Nanobody substitutions against Cmr5

The target was the CRISPR type III-B/RAMP module-associated protein Cmr5 from Lentisphaerota.

Target sequence: MNLEQIRAHNALTATQNPDRRLRGEYVKKIPAMIIQNGLLGAIAFALGKKDNDYKNIFSAVLTHLSSDQIRLNLETQPEALEVFLEALAGESSAVLRAITTETLAYLNYLRRFVAKEE

Starting nanobody, numbered sequentially along the chain: EVQLQASGGGFVQPGGSLRLSCAASGSTLSDYIVGWFRQAPGKEREFVSAITDVSDPESYYADSVKGRFTISRDNSKNTVYLQMNSLRAEDTATYYCAPEIDFPNIIDGYYWGQGTQVTVSS

Computed backbone of the complex, before any changes:
């Protein structure tokens, strides 16, 4: 599969996870959060919320980024958002930019598939 | 891959208005979140505004432009607009537009075409 197919496949799979409900009204807000506060700031915001709406979306992002078909030069392969935030805090600007770019590209697919399921 | 071109810049006096255009070729803009960024000489590029890709779109603004700038989208013309009112000298910059997947690169200062120059001066 090429990169676009991987993004689409992982996004579609994420919409079908019964344990992590995704809601379009939250997905569409994340790109603005990232541009205003950075990826680290957006994840930290999600972790501070009582409900899981943003956490579910960032968990889907983490699952995508951790998949074998997505090879970003991360020093670690985190399984939880808290660990992911800590890993990102230790990465270079170039690695953060690459991860942020991939996150936004994936969210473009996720946003569209979540809208269709609703 | 979508290619965007910003246009509509110019010279204007303080308090004046301009409308910038962000047009795509070969792709439909309605599928993308589109953002405006600007860079004044000697300064880092900064976020200005963004609009989402849904039928009931949401708009976002940097604090420095809230209430003065309005972002909008005309899907029939495959174009996003930035209406800039009550312009100030500090709005003087080159303005760029980009889709969401390019936001990290444009903020980090990678080349993004010529942009469109806005100059606000007495």
């Amino acid at each position: 599969m090429n990169l676009e197919q991987i993004r689409a496949h992982n996004a579609l799979t994420a919409t079908q996870n019964p344990d992590r409900r995704l809601r379009g009204e939250y997905v569409k807000k994340i790109p603005a959060m990232i541009i205003q506060n950075g990826l680290l700031g957006a994840i930290a915001f999600a972790l501070g919320k009582k409900d899981n709406d943003y956490k579910n979306i960032f968990s889907a992002v983490l699952t995508h980024l951790s998949s074998d078909q997505i090879r970003l030069n991360l020093e670690t392969q985190p399984e939880a958002l808290e660990v992911f935030l800590e890993a990102l805090a230790g990465e270079s600007s170039a690695v953060l930019r690459a991860i942020t770019t991939e996150t936004l590209a994936y969210l473009n697919y996720l946003r569209r598939f979540v809208a269709k399921e609703e | 891959e979508v290619q965007l071109q910003a246009s509509g810049g110019g010279f204007v006096q303080p308090g004046g208005s301009l409308r910038l255009s962000c047009a795509a070729s070969g792709s439909t803009l309605s599928d993308y979140i589109v953002g405006w960024f600007r860079q004044a000489p000697g300064k880092e590029r900064e976020f200005v505004s963004a609009i989402t890709d849904v039928s009931d779109p949401e708009s976002y603004y940097a604090d420095s432009v809230k209430g003065r700038f309005t972002i909008s989208r005309d899907n029939s013309k495959n174009t996003v607009y930035l209406q800039m009112n009550s312009l100030r000298a500090e709005d003087t910059a080159t303005y760029y537009c980009a889709p969401e997947i390019d936001f990290p690169n444009i903020i980090d200062g990678y080349y993004w075409g010529q942009g469109t120059q806005v100059t606000v001066s007495s």

All structures and outcomes here were predicted by computation, and none was measured.

Design 1. P104Y replaced a CDR3 proline that packed against target T100, T101 and L104. Taken on its own, the substitution appeared to disfavor predicted binding. The variant could not be placed on the target with confidence. Tyrosine may have been too bulky for this helical surface, or the loop may have needed proline's rigidity.

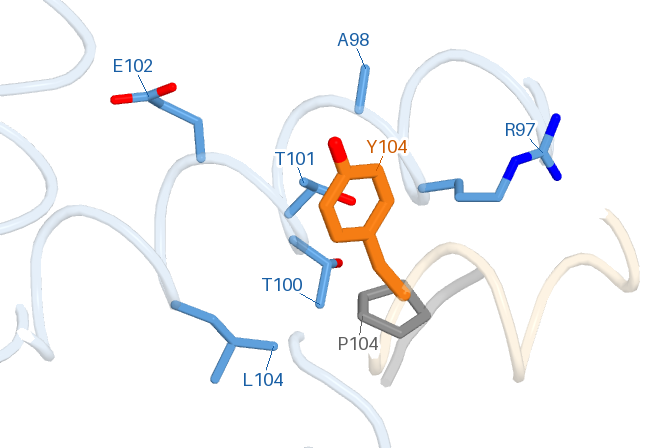
P104Y overlaid on the parent's pose near target T100, T101 and L104, with the old side chain gray, the new one orange and target residues blue. Throughout, dashed lines are the polar contacts of just the one model drawn; the discussion ignores those that don't recur across predictions.

Design 2. Y32I changed a CDR1 residue that grazed target N108, and Y110D removed a CDR3 ring that lay against target R97. Predicted binding worsened. I32 only brushed target R111, while D110 found no steady partner. The binder gained polar contacts with target K28 and K29 but lost others with R97, N108 and R111, perhaps an unfavorable trade.

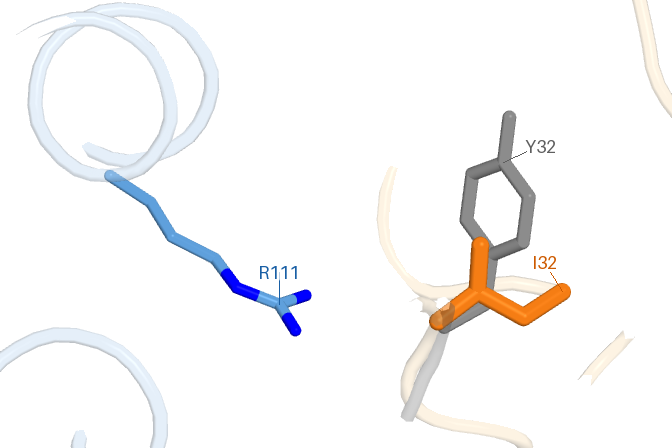
Y32I beside target R111, with the parent overlaid on the new pose.

Design 3. I33E put an acid in CDR1 where isoleucine packed on target P31 and R111. The variant was predicted to be a much weaker binder than the parent, and no reliable pose emerged. Despite the nearby arginine, a partly buried carboxylate may have been too costly to strip of water.

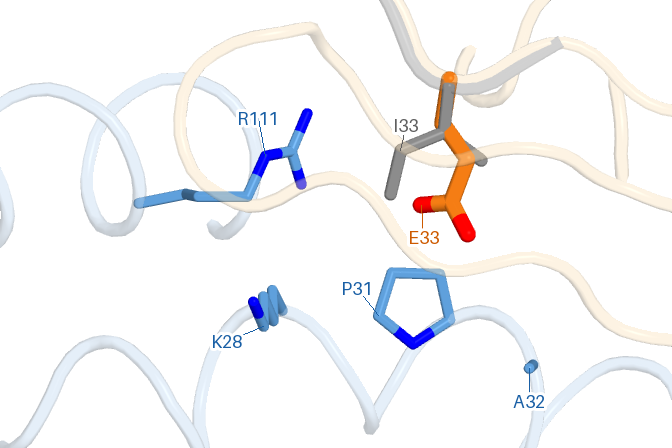
I33E overlaid on the parent's pose near target K28, P31, A32 and R111.

Design 4. D31P altered a CDR1 residue whose backbone hydrogen-bonded to target N108. E58A removed a CDR2 glutamate that packed on target K28 and K29 and formed a salt bridge with K28. The pair gave a far weaker predicted hit than the parent, with no trustworthy pose. Proline could have distorted CDR1 and alanine could not pair with lysine, so either might have been responsible.

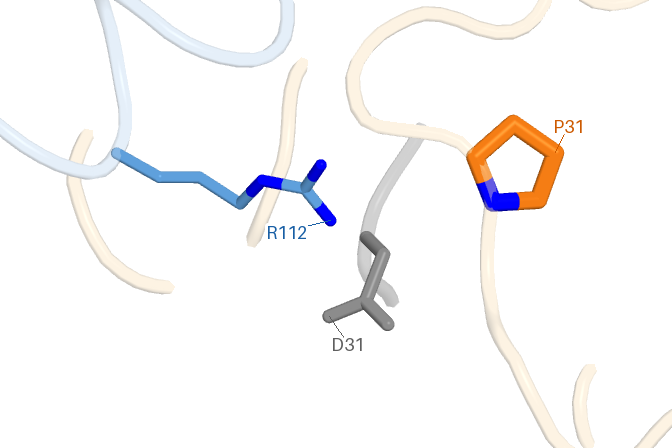
D31P overlaid on the parent's pose near target R112.

Design 5. L29I changed a CDR1 residue with no steady target contact, and I101T changed a CDR3 residue packed on target A105. Predicted affinity increased, and this design became the parent. I29 stayed off the target, while the new threonine lightly touched target N108 and R112. Binder D53 and S55 gained polar contacts with target K28, and framework Y60 reached target Q36, though some contacts elsewhere were lost. Threonine may have suited its polar neighbors, but neither substitution was tested alone.

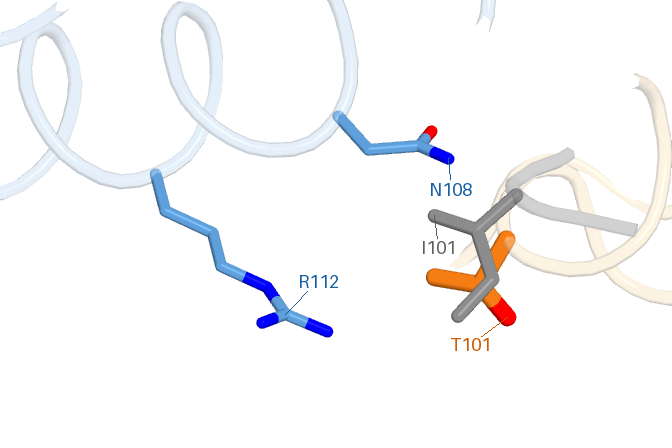
I101T near target N108 and R112, with the parent overlaid on the new pose.

Design 6. D108G removed a CDR3 side chain that now packed against and hydrogen-bonded to target T101. By itself, the substitution appeared to favor binding in the model, and it was carried forward. G108 only skimmed target R97 and T101, but binder I107 gained packing on target L104, and the backbone of binder D56 bonded to target K28. Glycine's small size or flexibility probably let the loop settle better.

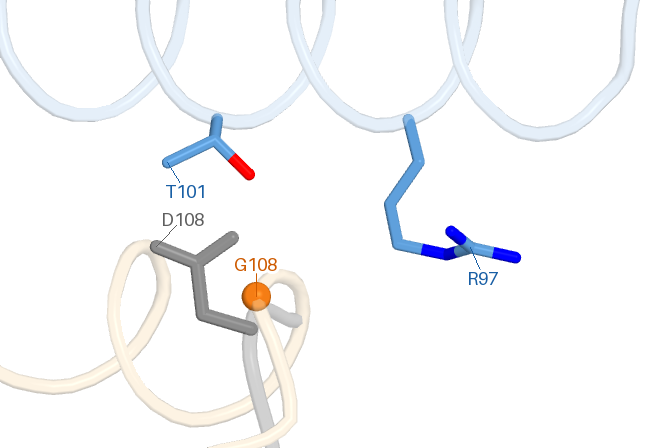
D108G beside target R97 and T101.

Design 7. P104A replaced the CDR3 proline, which in this parent rested on target L104 and A105. Computed binding worsened sharply. A104 sat against target T100 and T101 instead. Binder I107 lost its packing on target L104, and binder D53 lost its salt bridge to target K28. With both a larger and a smaller residue faring worse, proline's ring seemed to hold the loop in a useful shape.

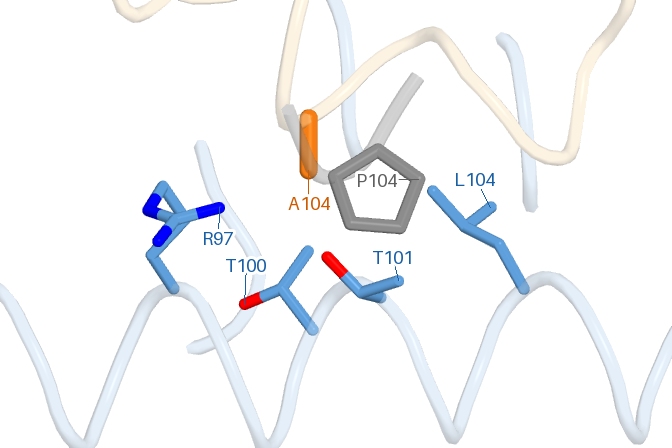
P104A near target T100, T101 and L104, with the parent overlaid on the new pose.

Design 8. Y32W in CDR1, T52R in CDR2 and G108R in CDR3 enlarged three lightly contacting residues. Y32 had brushed target R111 and R112, T52 target K28 and K29, and G108 target R97 and T101. The variant was expected to bind far more weakly than the parent, and its placement was uncertain. Both new arginines would have faced basic residues, suggesting repulsion, though crowding was also possible.

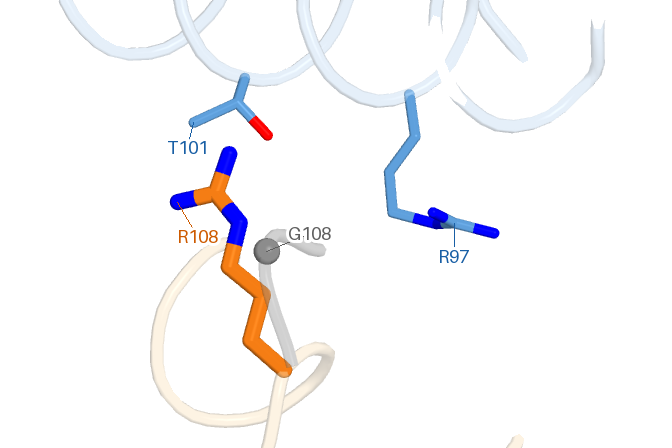
G108R overlaid on the parent's pose near target R97 and T101.

Design 9. D53S removed a CDR2 carboxylate that formed salt bridges with target K28 and R111. The binder came out as a much weaker predicted hit than the parent. S53 barely reached K28, and new contacts from binder I33 and T101 did not compensate. This isolated substitution suggested that negative charge between the two basic residues mattered greatly.

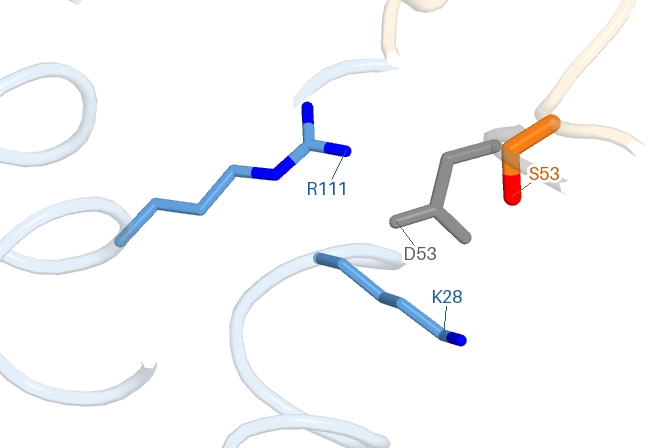
D53S near target K28 and R111.

Design 10. E58D shortened the CDR2 acid that now packed on target K29 and formed a salt bridge with it. Modelled affinity decreased relative to the parent. D58 kept both interactions, so the contacts did not explain the drop. Glutamate's extra methylene may have allowed a more relaxed geometry.

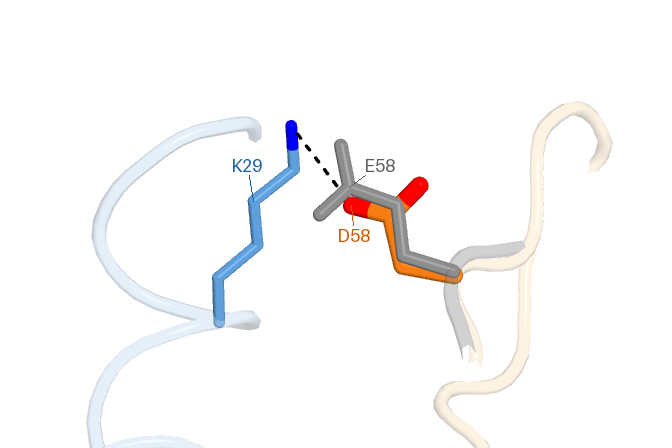
E58D beside target K29.

Design 11. Y32N in CDR1 was combined with S55A and E58R in CDR2. Y32 had grazed target R111 and R112, S55 had grazed target K28, and E58 had paired with target K29. Together, the substitutions appeared to strongly disfavor predicted binding. N32 had no steady contact, A55 still brushed K28, and R58 put positive charge close to K29. That repulsion was a plausible cause, even though binder D56 picked up a salt bridge to the same lysine.

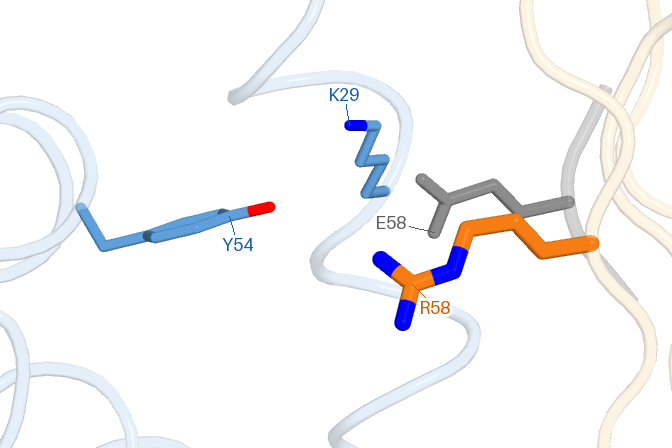
E58R near target K29 and Y54.

Design 12. D53W and D56T in CDR2 were combined with P104A in CDR3. D53 had bridged target K28 and R111, the D56 backbone had bonded to K28, and P104 had packed on target L104 and A105. The computed verdict on binding was much worse. W53 lay against K28 and R111 without a complementary charge, T56 lost contact, and A104 packed on target T101, L104 and A105. Losing either D53 or P104 had already been costly alone, and both probably contributed here.

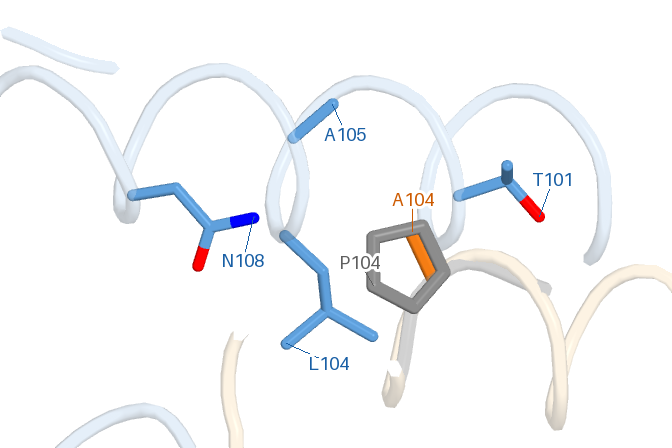
P104A near target T101, L104, A105 and N108.

Design 13. I33T in CDR1, V54G in CDR2 and I107V in CDR3 each reduced a hydrophobic side chain. I33 had packed on target P31 and R111, V54 had no steady contact, and I107 had packed on target I35, T100 and L104. The variant was predicted to be a stronger binder and became the parent. T33 brushed target K28 and A32, G54 brushed K28, and V107 kept T100 and L104. Binder T52 now packed on K28, while binder D53 exchanged its salt bridge to that lysine for a backbone hydrogen bond. Smaller residues may have let CDR2 fit better, but no single substitution could be credited.

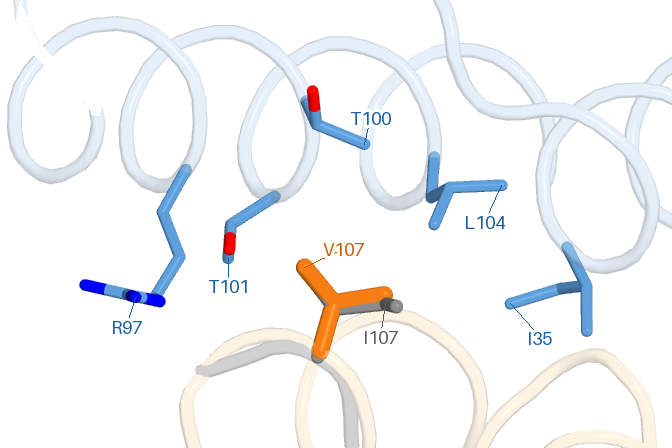
I107V near target I35, T100 and L104.

Design 14. E100D, V107L and Y110D all lay in CDR3. E100 had formed a salt bridge with target R112, V107 had packed on target T100 and L104, and Y110 had no steady contact in this parent. The result was a far weaker hit in the prediction. D100 paired with target R111 instead, L107 kept the same partners, and D110 stayed unengaged. Binder T52 lost its packing on target K28. The shorter acid may have shifted the binder, though the contacts did not clearly account for so large a drop.

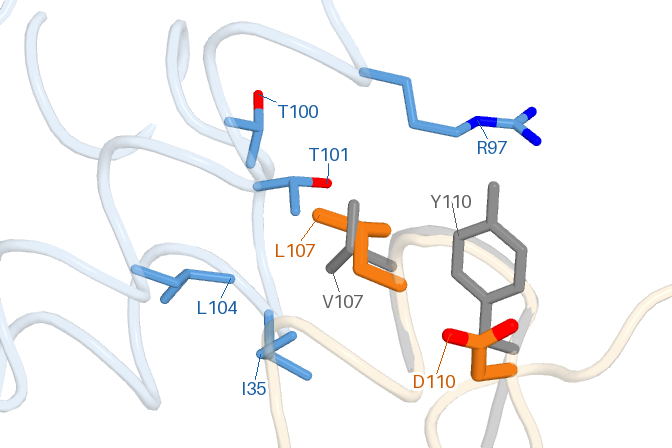
V107L and Y110D, with target I35, R97, T100 and L104.

Design 15. D31E lengthened a CDR1 residue whose backbone now hydrogen-bonded to target R112. Predicted affinity roughly matched that of the parent, which was retained. E31 kept the bond, and binder T52 added packing on target K29. Side-chain length probably mattered little to a contact made by the backbone.

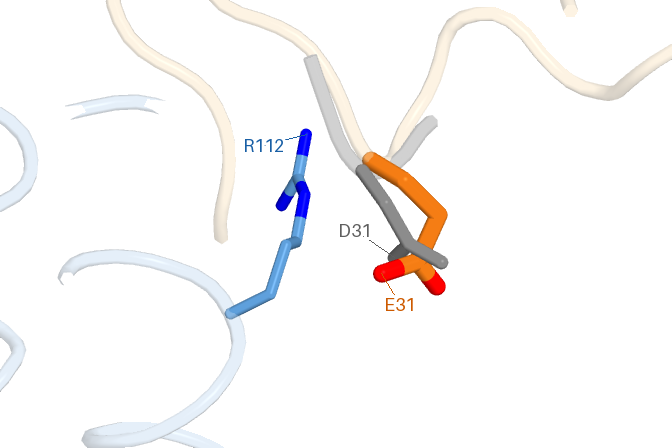
D31E beside target R112.

Design 16. D31R reversed the charge at that same CDR1 position, whose backbone bonded to target R112. Alone, the substitution appeared about neutral for predicted binding, and the parent again stayed. R31 made no steady target contact, suggesting that neither the acid nor its backbone bond was essential.

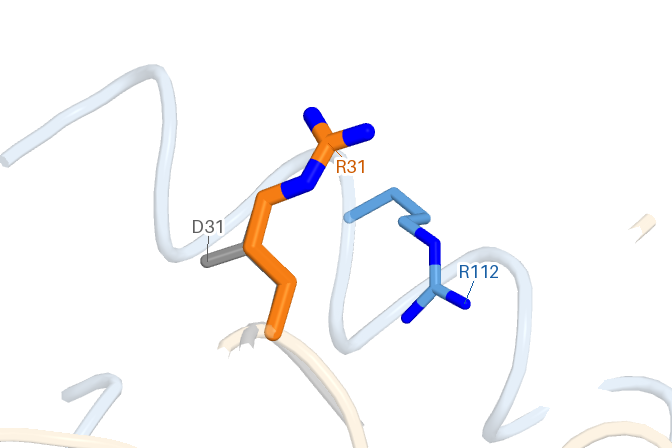
D31R near target R112.

Design 17. T101S, V107I and G108D changed three CDR3 residues. Binder T101 had grazed target N108, V107 had packed on target T100 and L104, and G108 had skimmed target R97 and T101. Predicted binding worsened. S101 still brushed N108, I107 packed on target I35 and R97 instead, and D108 regained its hydrogen bond to target T101. Restoring aspartate probably undid the benefit seen in design 6, although the other substitutions may have contributed.

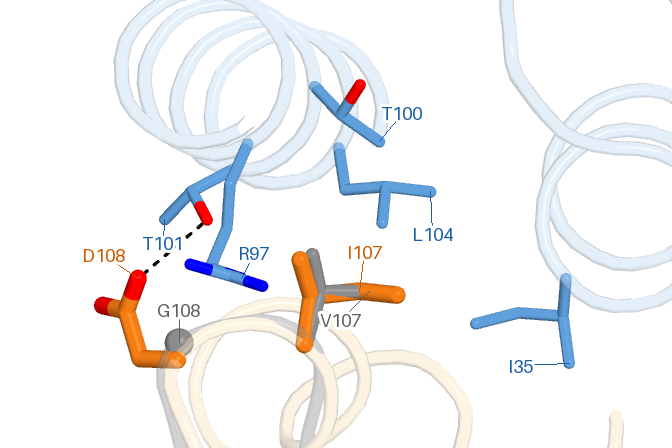
V107I and G108D near target I35, R97, T100, T101 and L104.

Design 13 was the best overall, carrying L29I, I33T, V54G, I101T, I107V and D108G. It was predicted to bind far better than the starting nanobody, with a confidently modelled interface.

Final sequence: EVQLQASGGGFVQPGGSLRLSCAASGSTISDYTVGWFRQAPGKEREFVSAITDGSDPESYYADSVKGRFTISRDNSKNTVYLQMNSLRAEDTATYYCAPETDFPNIVGGYYWGQGTQVTVSS

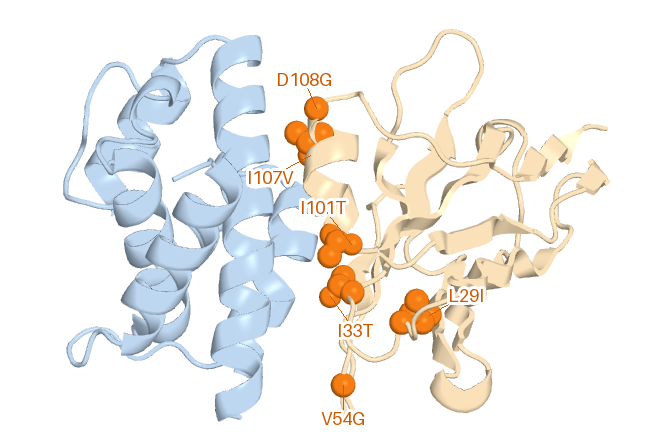
The final complex, with the target pale blue, the binder pale orange and the side chains that differ from the start as orange spheres.

The predictions favored a binder that covered the target's largely nonpolar helical patch and met the surrounding basic residues with acids. Framework F37, F47 and Y60 packed across target A32, I35 and Q36, and F103 in CDR3 lay on target P31, I35 and L104, although these aromatics were never varied. Binder P104 and V107 covered target T100, L104 and A105. The salt bridges ran from binder D53 to target R111, E58 to K29, and E100 to R112, with binder T52 and the D53 backbone holding target K28.

Single substitutions gave the clearest support to proline at binder position 104, aspartate at 53, glutamate over aspartate at 58, and glycine over aspartate at 108. Small residues at 33, 54, 101 and 107 were favored only in combination, and position 31 accepted either charge. The predictions argued against an acid at 33 and against replacing P104 or neutralizing D53. Less directly, they also disfavored arginines facing target K28, K29 or R97.